The binder, a nanobody, covered a patch of carbonic anhydrase from Pseudomonadota made up of several strands and the loops around them. The strands presented a mix of hydrophobic and polar side chains, while the loops offered prolines, a few acidic groups and backbone available for hydrogen bonding.

The target sequence was: MKFTRYLALAGSLCAALAYAAPPSDAPHWSYHGDSGPAHWGELSSTNAACRDGKAQSPIDLHPASAMHKHGREFTIHYRPASFTAVNNGHTIQASAIDTSNVLDLRSNTYTLKQFHFHTPSEHEINGAHYPMELHLVHQDSHGSLTVLGVFIKEGKANAALARLFDHLPVEGASMPPVTIDPDALLPRERRALIYSGSLTTPPCTEQVNWIMLEQPIELSKAQIDVFRRLFPDDHRDVNPLNNREVDEE

The starting nanobody was: QVQLQESGGGLVQAGGSLRLSCTTSGFTFRLFTLSWFRQAPGEEREFVGAIDWVDGKTYYADSVKGRFTISRDNAKNTFYLQMNSLKTEDTAVYYCAALGLPPGPDAAGFAEFYWGQGTQVTVSS

Co-folded model of the target and the binder:
């Protein structure tokens, strides 16, 4: 019969003595200081693309240098839907309750998941910022992302955003659902600059389809100012284009 | 993994009461809102009520105001929908939902909706 002895295993205890550290409390990112955009890649191993990614967003867009196309690869199918808005500490995000709003791009269908804002704009046009930028984030059945970006300039009040912007929630708070027509957040002209980029926030995940509508929409000074009071600066600086193509459609 | 599970649905006569429960697990994320929604056959999903996590304020759709009450028990990771004076038009699948940040260090700062599977409420005349 085989005799099993427990040999005195002096076990490697050293790593275990740091001992049951609580699950990672990785530092939260911000737009300023030691947790700001220059440091995002250092805050967590999951943010490595923020430092090392070669296809990052935003970029400085140059329409005159874009590859001009004679077709349009995307179609927007929006109608009024309910959204729940939150202040997540980085922006105001309106999360879609249903799946009724979609964008088709190159034979794939992407469902609108949420839209949110940045101040000033994240993308630049010929080195200049707009006062704000709207991102409408879409996802396909495989988890791939397409972001529709809209520049915002000062002008007429946007009626579709009035209920949201009249009472923006404070950090950590939310609103009851509101009906918003996301088509009312788009310019009539659909000419766009299209490129492959990333999330503009950690984890800075690449392989995001960007569709930047060239014509801005208008918000009133009052609407812009209420957002700016909460978020005076919640934008990432532009990144190198590198070898990426920007198509104009 | 964040999960939500509804219970307490069933058949009840008009004028009756039911209490729905929603148990959450994976409650390590930053929560903004706990909500009840309902969906009748052939209809869009309808907001019923919510509780704001930060200030505990409750909100109700006009169709249920005064009849339905939301409460929570944080020690049990459970929130409730007390439904009184039920009407046949309250017949639906009831869903609980949470709006919150994904857990862990790789949260992208985007809040997401997490949905339960739903529980059937049928109000007979």
């Amino acid at each position: 019969m085989k005799f099993t002895r427990y040999l005195a295993l002096a076990g490697s205890l050293c790593a275990a003595l740091a001992y049951a550290a609580p699950p990672s409390d990785a530092p939260h990112w911000s737009y300023h200081g030691d947790s700001g955009p220059a440091h995002w890649g250092e805050l967590s191993s999951t943010n490595a693309a923020c430092r090392d990614g070669k296809a990052q967003s935003p970029i400085d867009l140059h329409p005159a240098s874009a590859m001009h196309k004679h077709g349009r690869e995307f179609t927007i199918h929006y109608r009024p839907a309910s959204f729940t808005a939150v202040n997540n500490g980085h922006t105001i995000q309106a999360s879609a309750i249903d799946t009724s709003n979609v964008l088709d791009l190159r034979s794939n269908t992407y469902t609108l998941k949420q839209f949110h804002f940045h101040t000033p704009s994240e993308h630049e046009i010929n080195g200049a910022h707009y006062p704000m930028e709207l991102h409408l984030v879409h996802q396909d059945s495989h988890g791939s992302l397409t972001v529709l970006g809209v520049f915002i300039k000062e002008g007429k009040a946007n009626a579709a955003l009035a209920r949201l912007f009249d009472h923006l929630p404070v950090e950590g708070a939310s609103m009851p659902p509101v009906t918003i027509d996301p088509d009312a957040l788009l310019p009539r002209e659909r000419r766009a600059l299209i490129y492959s980029g990333s999330l503009t926030t950690p984890p800075c995940t690449e392989q995001v389809n960007w569709i930047m509508l060239e014509q801005p929409i208008e918000l009133s000074k009052a609407q812009i100012d209420v957002f700016r009071r909460l978020f005076p600066d919640d934008h990432r600086d532009v990144n190198p284009l590198n070898n990426r193509e920007v198509d104009e459609e | 993994q964040v999960q939500l599970q509804e219970s307490g649905g069933g058949l009840v006569q008009a004028g009756g009461s039911l209490r729905l429960s929603c148990t959450t697990s994976g409650f390590t994320f930053r929560l903004f809102t706990l909500s009840w929604f309902r969906q009748a056959p052939g209809e869009e999903r309808e907001f019923v009520g919510a509780i704001d996590w930060v200030d505990g304020k409750t909100y109700y759709a006009d169709s249920v105001k005064g009849r339905f009450t939301i409460s929570r028990d944080n020690a049990k990771n459970t929130f409730y929908l007390q439904m009184n004076s039920l009407k046949t038009e309250d017949t639906a699948v009831y869903y609980c939902a949470a709006l919150g940040l994904p857990p862990g260090p790789d949260a992208a700062g985007f809040a997401e909706f997490y949905w339960g599977q739903g529980t059937q409420v049928t109000v007979s005349s």

All structures and binding effects described here were predicted by computer, not measured in a laboratory. Residues are numbered sequentially along each chain rather than by an antibody scheme, and every substitution was in the binder.

## Mutant 1: D55N, A107L

In the starting design, D55 in CDR2 had no stable contact, and A107 in CDR3 grazed target W29 and P202. Replacing both was predicted to be beneficial, and this mutant became the best design so far. The binder shifted, with N55 brushing target A173 and L107 brushing P202. Such light contacts did not explain the gain.

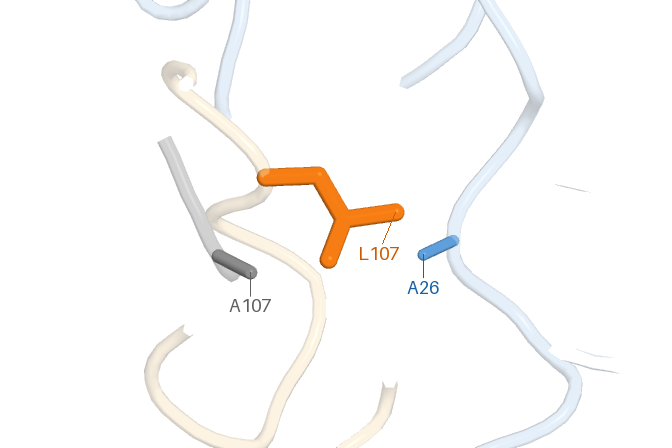
A107L is shown with the old side chain in gray, the new one in orange and target A26 in blue. Here and below, any dashes link polar atoms that lie close in one sampled model; the text goes by what most predictions agree on, which may be fewer bonds.

## Mutant 2: R30G, W53G

R30 in CDR1 formed a salt bridge with target E171, whereas W53 in CDR2 had no consistent partner. The two glycines were expected to hurt badly and were not kept. No reliable binding pose emerged. The lost charge, the lost ring or greater loop flexibility could each have been responsible.

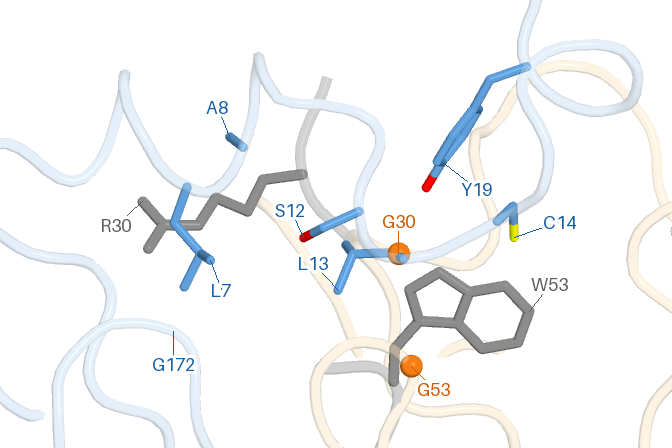
R30G and W53G are shown with target residues including L13, Y19 and G172.

## Mutant 3: F27Y, L31W, F110E

F27 and L31 in CDR1 made no lasting contacts, while F110 in CDR3 rested against target Q114 and V137. This combination was predicted to be deleterious and was dropped. In a shifted pose, E110 hydrogen-bonded to target Q114, and binder Y27, F37 and F47 gained contacts with target prolines. Binder G109, however, lost its backbone hydrogen bond to target N88. Placing a charge where an aromatic ring had packed may have cost more than the new contacts repaid.

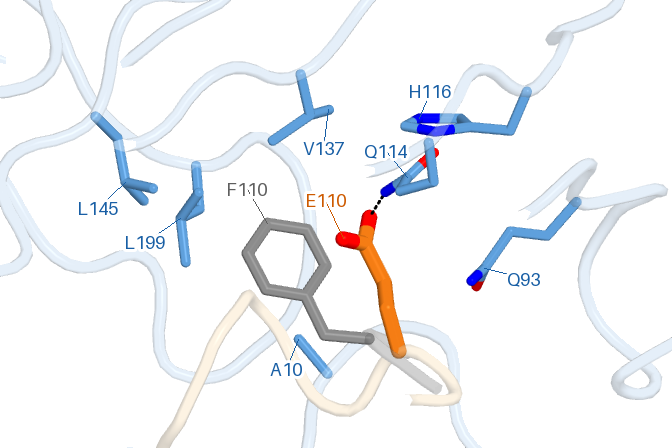
F110E is shown with target Q93, Q114, H116, V137 and L199.

## Mutant 4: F29Y, F32L, V54I

In CDR1, F29 skimmed target P22 and S24, and F32 nestled against V86, N88 and G172. V54 in CDR2 also leaned on target G172. Although conservative, the substitutions were predicted to be strongly deleterious and were discarded. The binder could not be placed with confidence. One possibility was that leucine could not reproduce the broad, flat contact of F32.

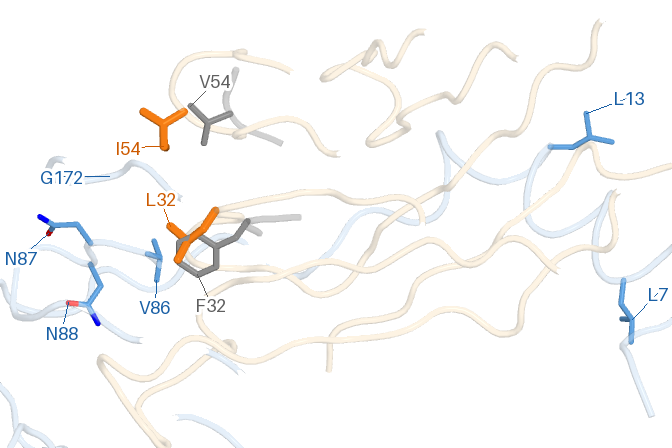
F32L and V54I are shown with target V86, N87, N88 and G172.

## Mutant 5: F32L, G109L, F113A

F32 lay against target V86, N88 and G172. In CDR3, the G109 backbone hydrogen-bonded to target N88, and F113 covered target S95, A96 and I97. Changing all three was expected to hurt severely, so the best design so far stood. No dependable pose was found, plausibly because two packing rings had been removed and bulk added at a closely approaching glycine.

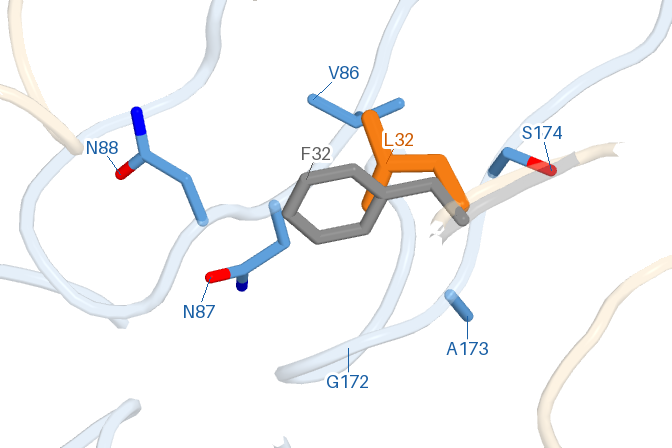
F32L is shown with target V86, N88, G172 and S174.

## Mutant 6: F29M, T33H, A111T

F29 lightly touched target P22 and S24, T33 in CDR1 hydrogen-bonded to target S174, and the backbone of A111 in CDR3 bonded to target Q93. The mutant was predicted to be deleterious and was set aside. As the binder moved, M29 made no stable contact, while T111 kept the backbone bond and met target V86. H33 packed against target T84 instead of bonding to S174, suggesting that a smaller polar side chain suited this position better.

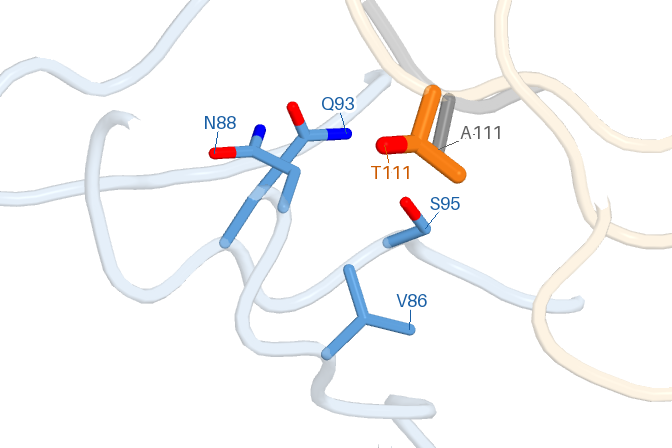
A111T is shown with target V86, N88, Q93 and S95.

## Mutant 7: F27R, F32R

Arginines replaced F27, which had no regular partner, and F32, which contacted target V86, N88 and G172. The predicted effect was highly deleterious, and neither was retained. No trustworthy pose resulted. A flexible, charged side chain was probably a poor substitute for a ring beside the target's valine, although F27R may also have disturbed CDR1.

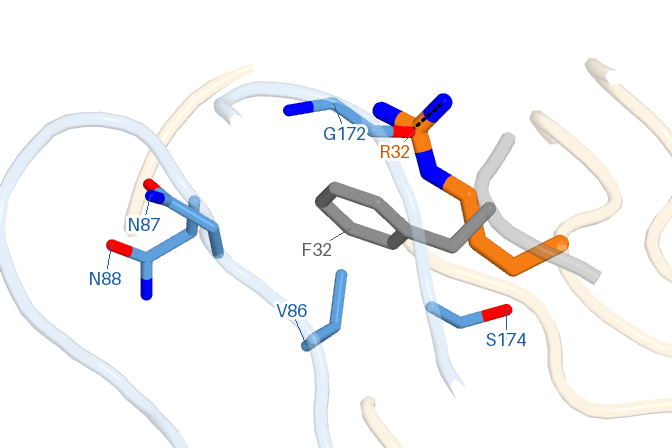
F32R is shown with target V86, N88, G172 and S174.

## Mutant 8: D52S, F113W

D52 in CDR2 hydrogen-bonded to both the backbone and side chain of target S174, and F113 lay across target S95, A96 and I97. This pair was expected to help and was carried forward. S52 kept the bond to the S174 backbone. W113 packed against target T84 and I97 and hydrogen-bonded to the A96 backbone, which a phenylalanine ring, lacking an NH, cannot do. The pose also shifted, adding a backbone hydrogen bond from binder F32 to target S174 and more packing along that loop. Either substitution could have supplied the benefit.

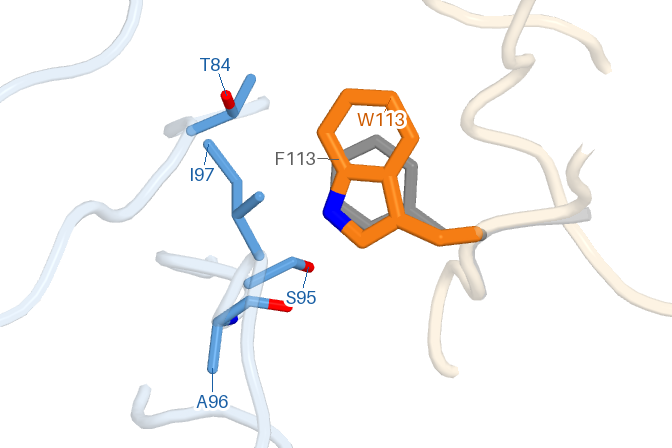
F113W is shown with target T84, S95, A96 and I97.

## Mutant 9: T33N, V54K, D106A

T33 bonded to and packed against target S174, V54 rested on target G172 and A173, and D106 in CDR3 grazed target P203. Predicted to be beneficial, all three substitutions joined the best design so far. N33 preserved the S174 contacts, K54 stayed against G172, and A106 brushed target L199 and P203. A shift in pose brought binder L107 onto target L145, a hydrophobic contact that may have contributed.

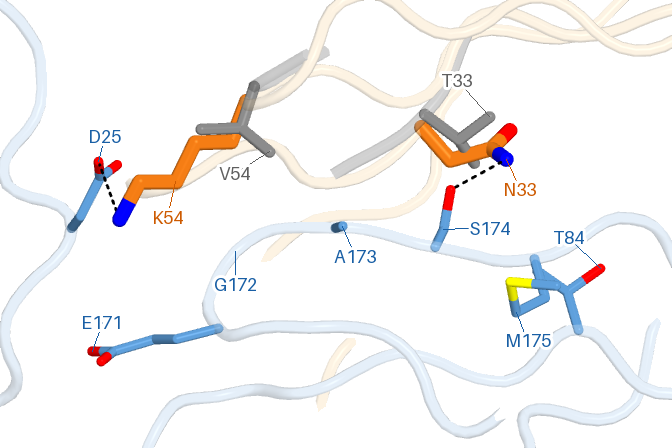
V54K and T33N are shown with target E171, G172, A173 and S174.

## Mutant 10: F29S, L31I

By this stage, neither F29 nor L31 touched the target consistently. Their replacement was expected to help, and both substitutions were kept. S29 just reached target D25, I31 remained without a partner, and binder K54 gained packing against target A173. These small changes offered no clear explanation.

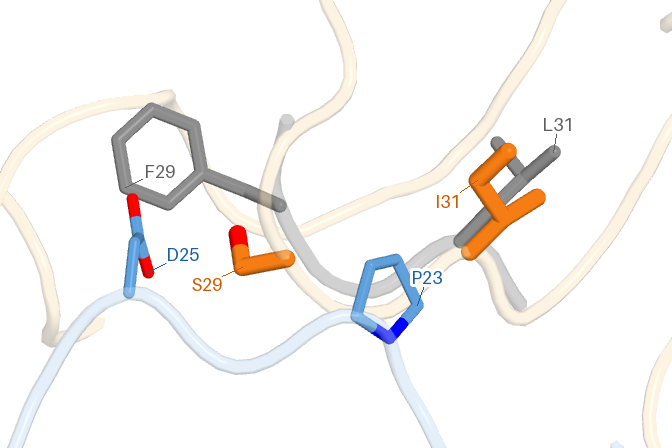
F29S and L31I are shown with target P23 and D25.

## Mutant 11: S29Y, R30S

S29 grazed target D25, and R30 held its salt bridge to target E171. The mutant was predicted to be roughly neutral and was not adopted. Y29 spread over target D25, A26 and P27, and S30 hydrogen-bonded to D25. Either these contacts offset the lost salt bridge, or the bridge had contributed little.

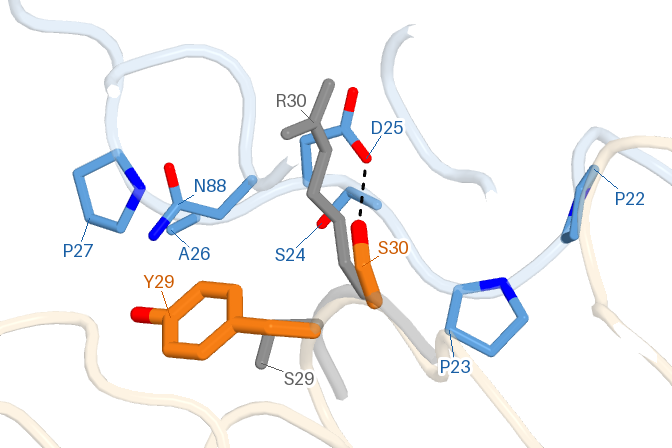
S29Y and R30S are shown with target S24, D25, A26 and P27.

## Mutant 12: F32S, N55H

F32 packed against target V86, N88 and G172 and bonded through its backbone to S174, while N55 skimmed target A173. This pair was expected to hurt greatly and was rejected. S32 retained only the V86 contact, and H55 took over packing against target A173 from binder K54. Binder S52 gained a hydrogen bond to the target G172 backbone, which apparently could not make up for the missing ring.

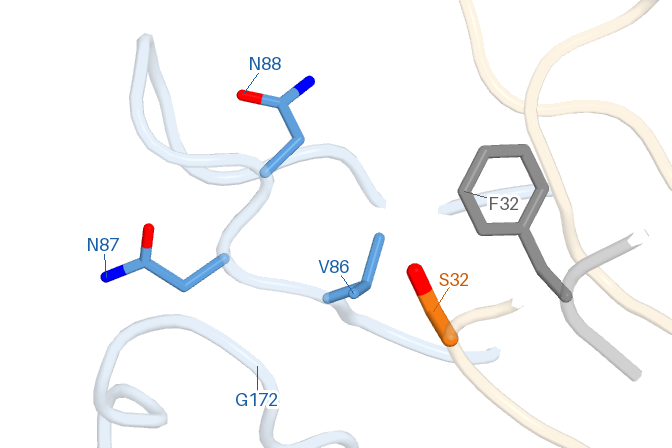
F32S is shown with target V86, N87, N88 and G172.

## Mutant 13: R30G, K54V

R30 paired with target E171. K54 lay against target G172 and A173 and shared a backbone hydrogen bond with G172. The predicted effect was about neutral, leaving the best design so far unchanged. G30 only brushed target P23, and V54 kept the packing without the hydrogen bond. The salt bridge thus seemed dispensable, which pointed to W53G as the likelier problem in mutant 2, although the surrounding sequence differed.

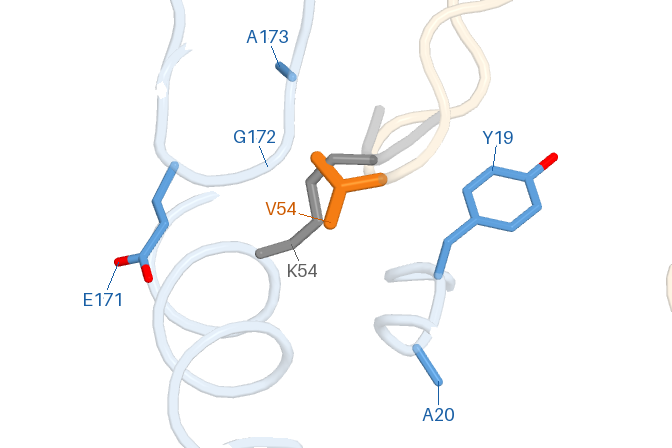
K54V is shown with target E171, G172 and A173.

## Mutant 14: R30H, A108V, F110I

R30 bridged to target E171, A108 in CDR3 grazed target P202 and P203, and F110 pressed against target Q114 and H116. Together the substitutions were predicted to be strongly deleterious, and none was kept. H30 had no stable contact, V108 still grazed the prolines, and I110 only skimmed target Q93 and Q114. Since mutants 11 and 13 had tolerated losing R30, lost aromatic packing at position 110 was the likeliest cause.

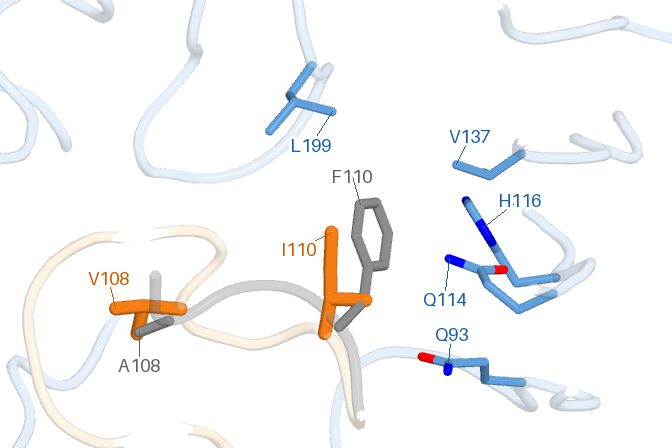
F110I and A108V are shown with target Q93, Q114, H116 and V137.

## What the predictions favored

The best design overall was mutant 10, which carried F29S, L31I, T33N, D52S, V54K, D55N, D106A, A107L and F113W. It was predicted to be far better than the starting nanobody, and its interface was modelled with confidence.

Its sequence was: QVQLQESGGGLVQAGGSLRLSCTTSGFTSRIFNLSWFRQAPGEEREFVGAISWKNGKTYYADSVKGRFTISRDNAKNTFYLQMNSLKTEDTAVYYCAALGLPPGPALAGFAEWYWGQGTQVTVSS

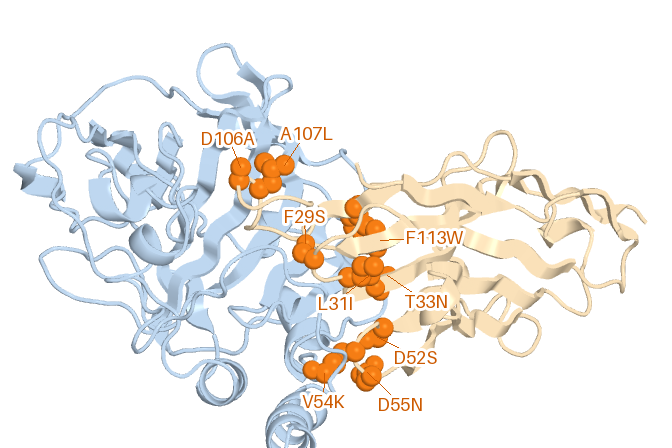
The whole complex is shown with the target in pale blue, the binder in pale orange and the side chains that differ from the start as orange spheres.

No substitution was tested alone, so individual roles remained inferences. The predictions favored three aromatic anchors on the binder: F32 against target V86, N88 and G172, F110 against target Q114 and H116, and W113 against target T84 and I97, with a hydrogen bond to the A96 backbone. They also favored compact polar side chains at binder positions 33 and 52 to engage target S174. Positions 29, 30 and 54 appeared more forgiving. The changes to avoid were smaller or charged replacements for F32 and F110 and, less certainly, bulk at positions 33 and 109 or removal of the rings at 53 and 113.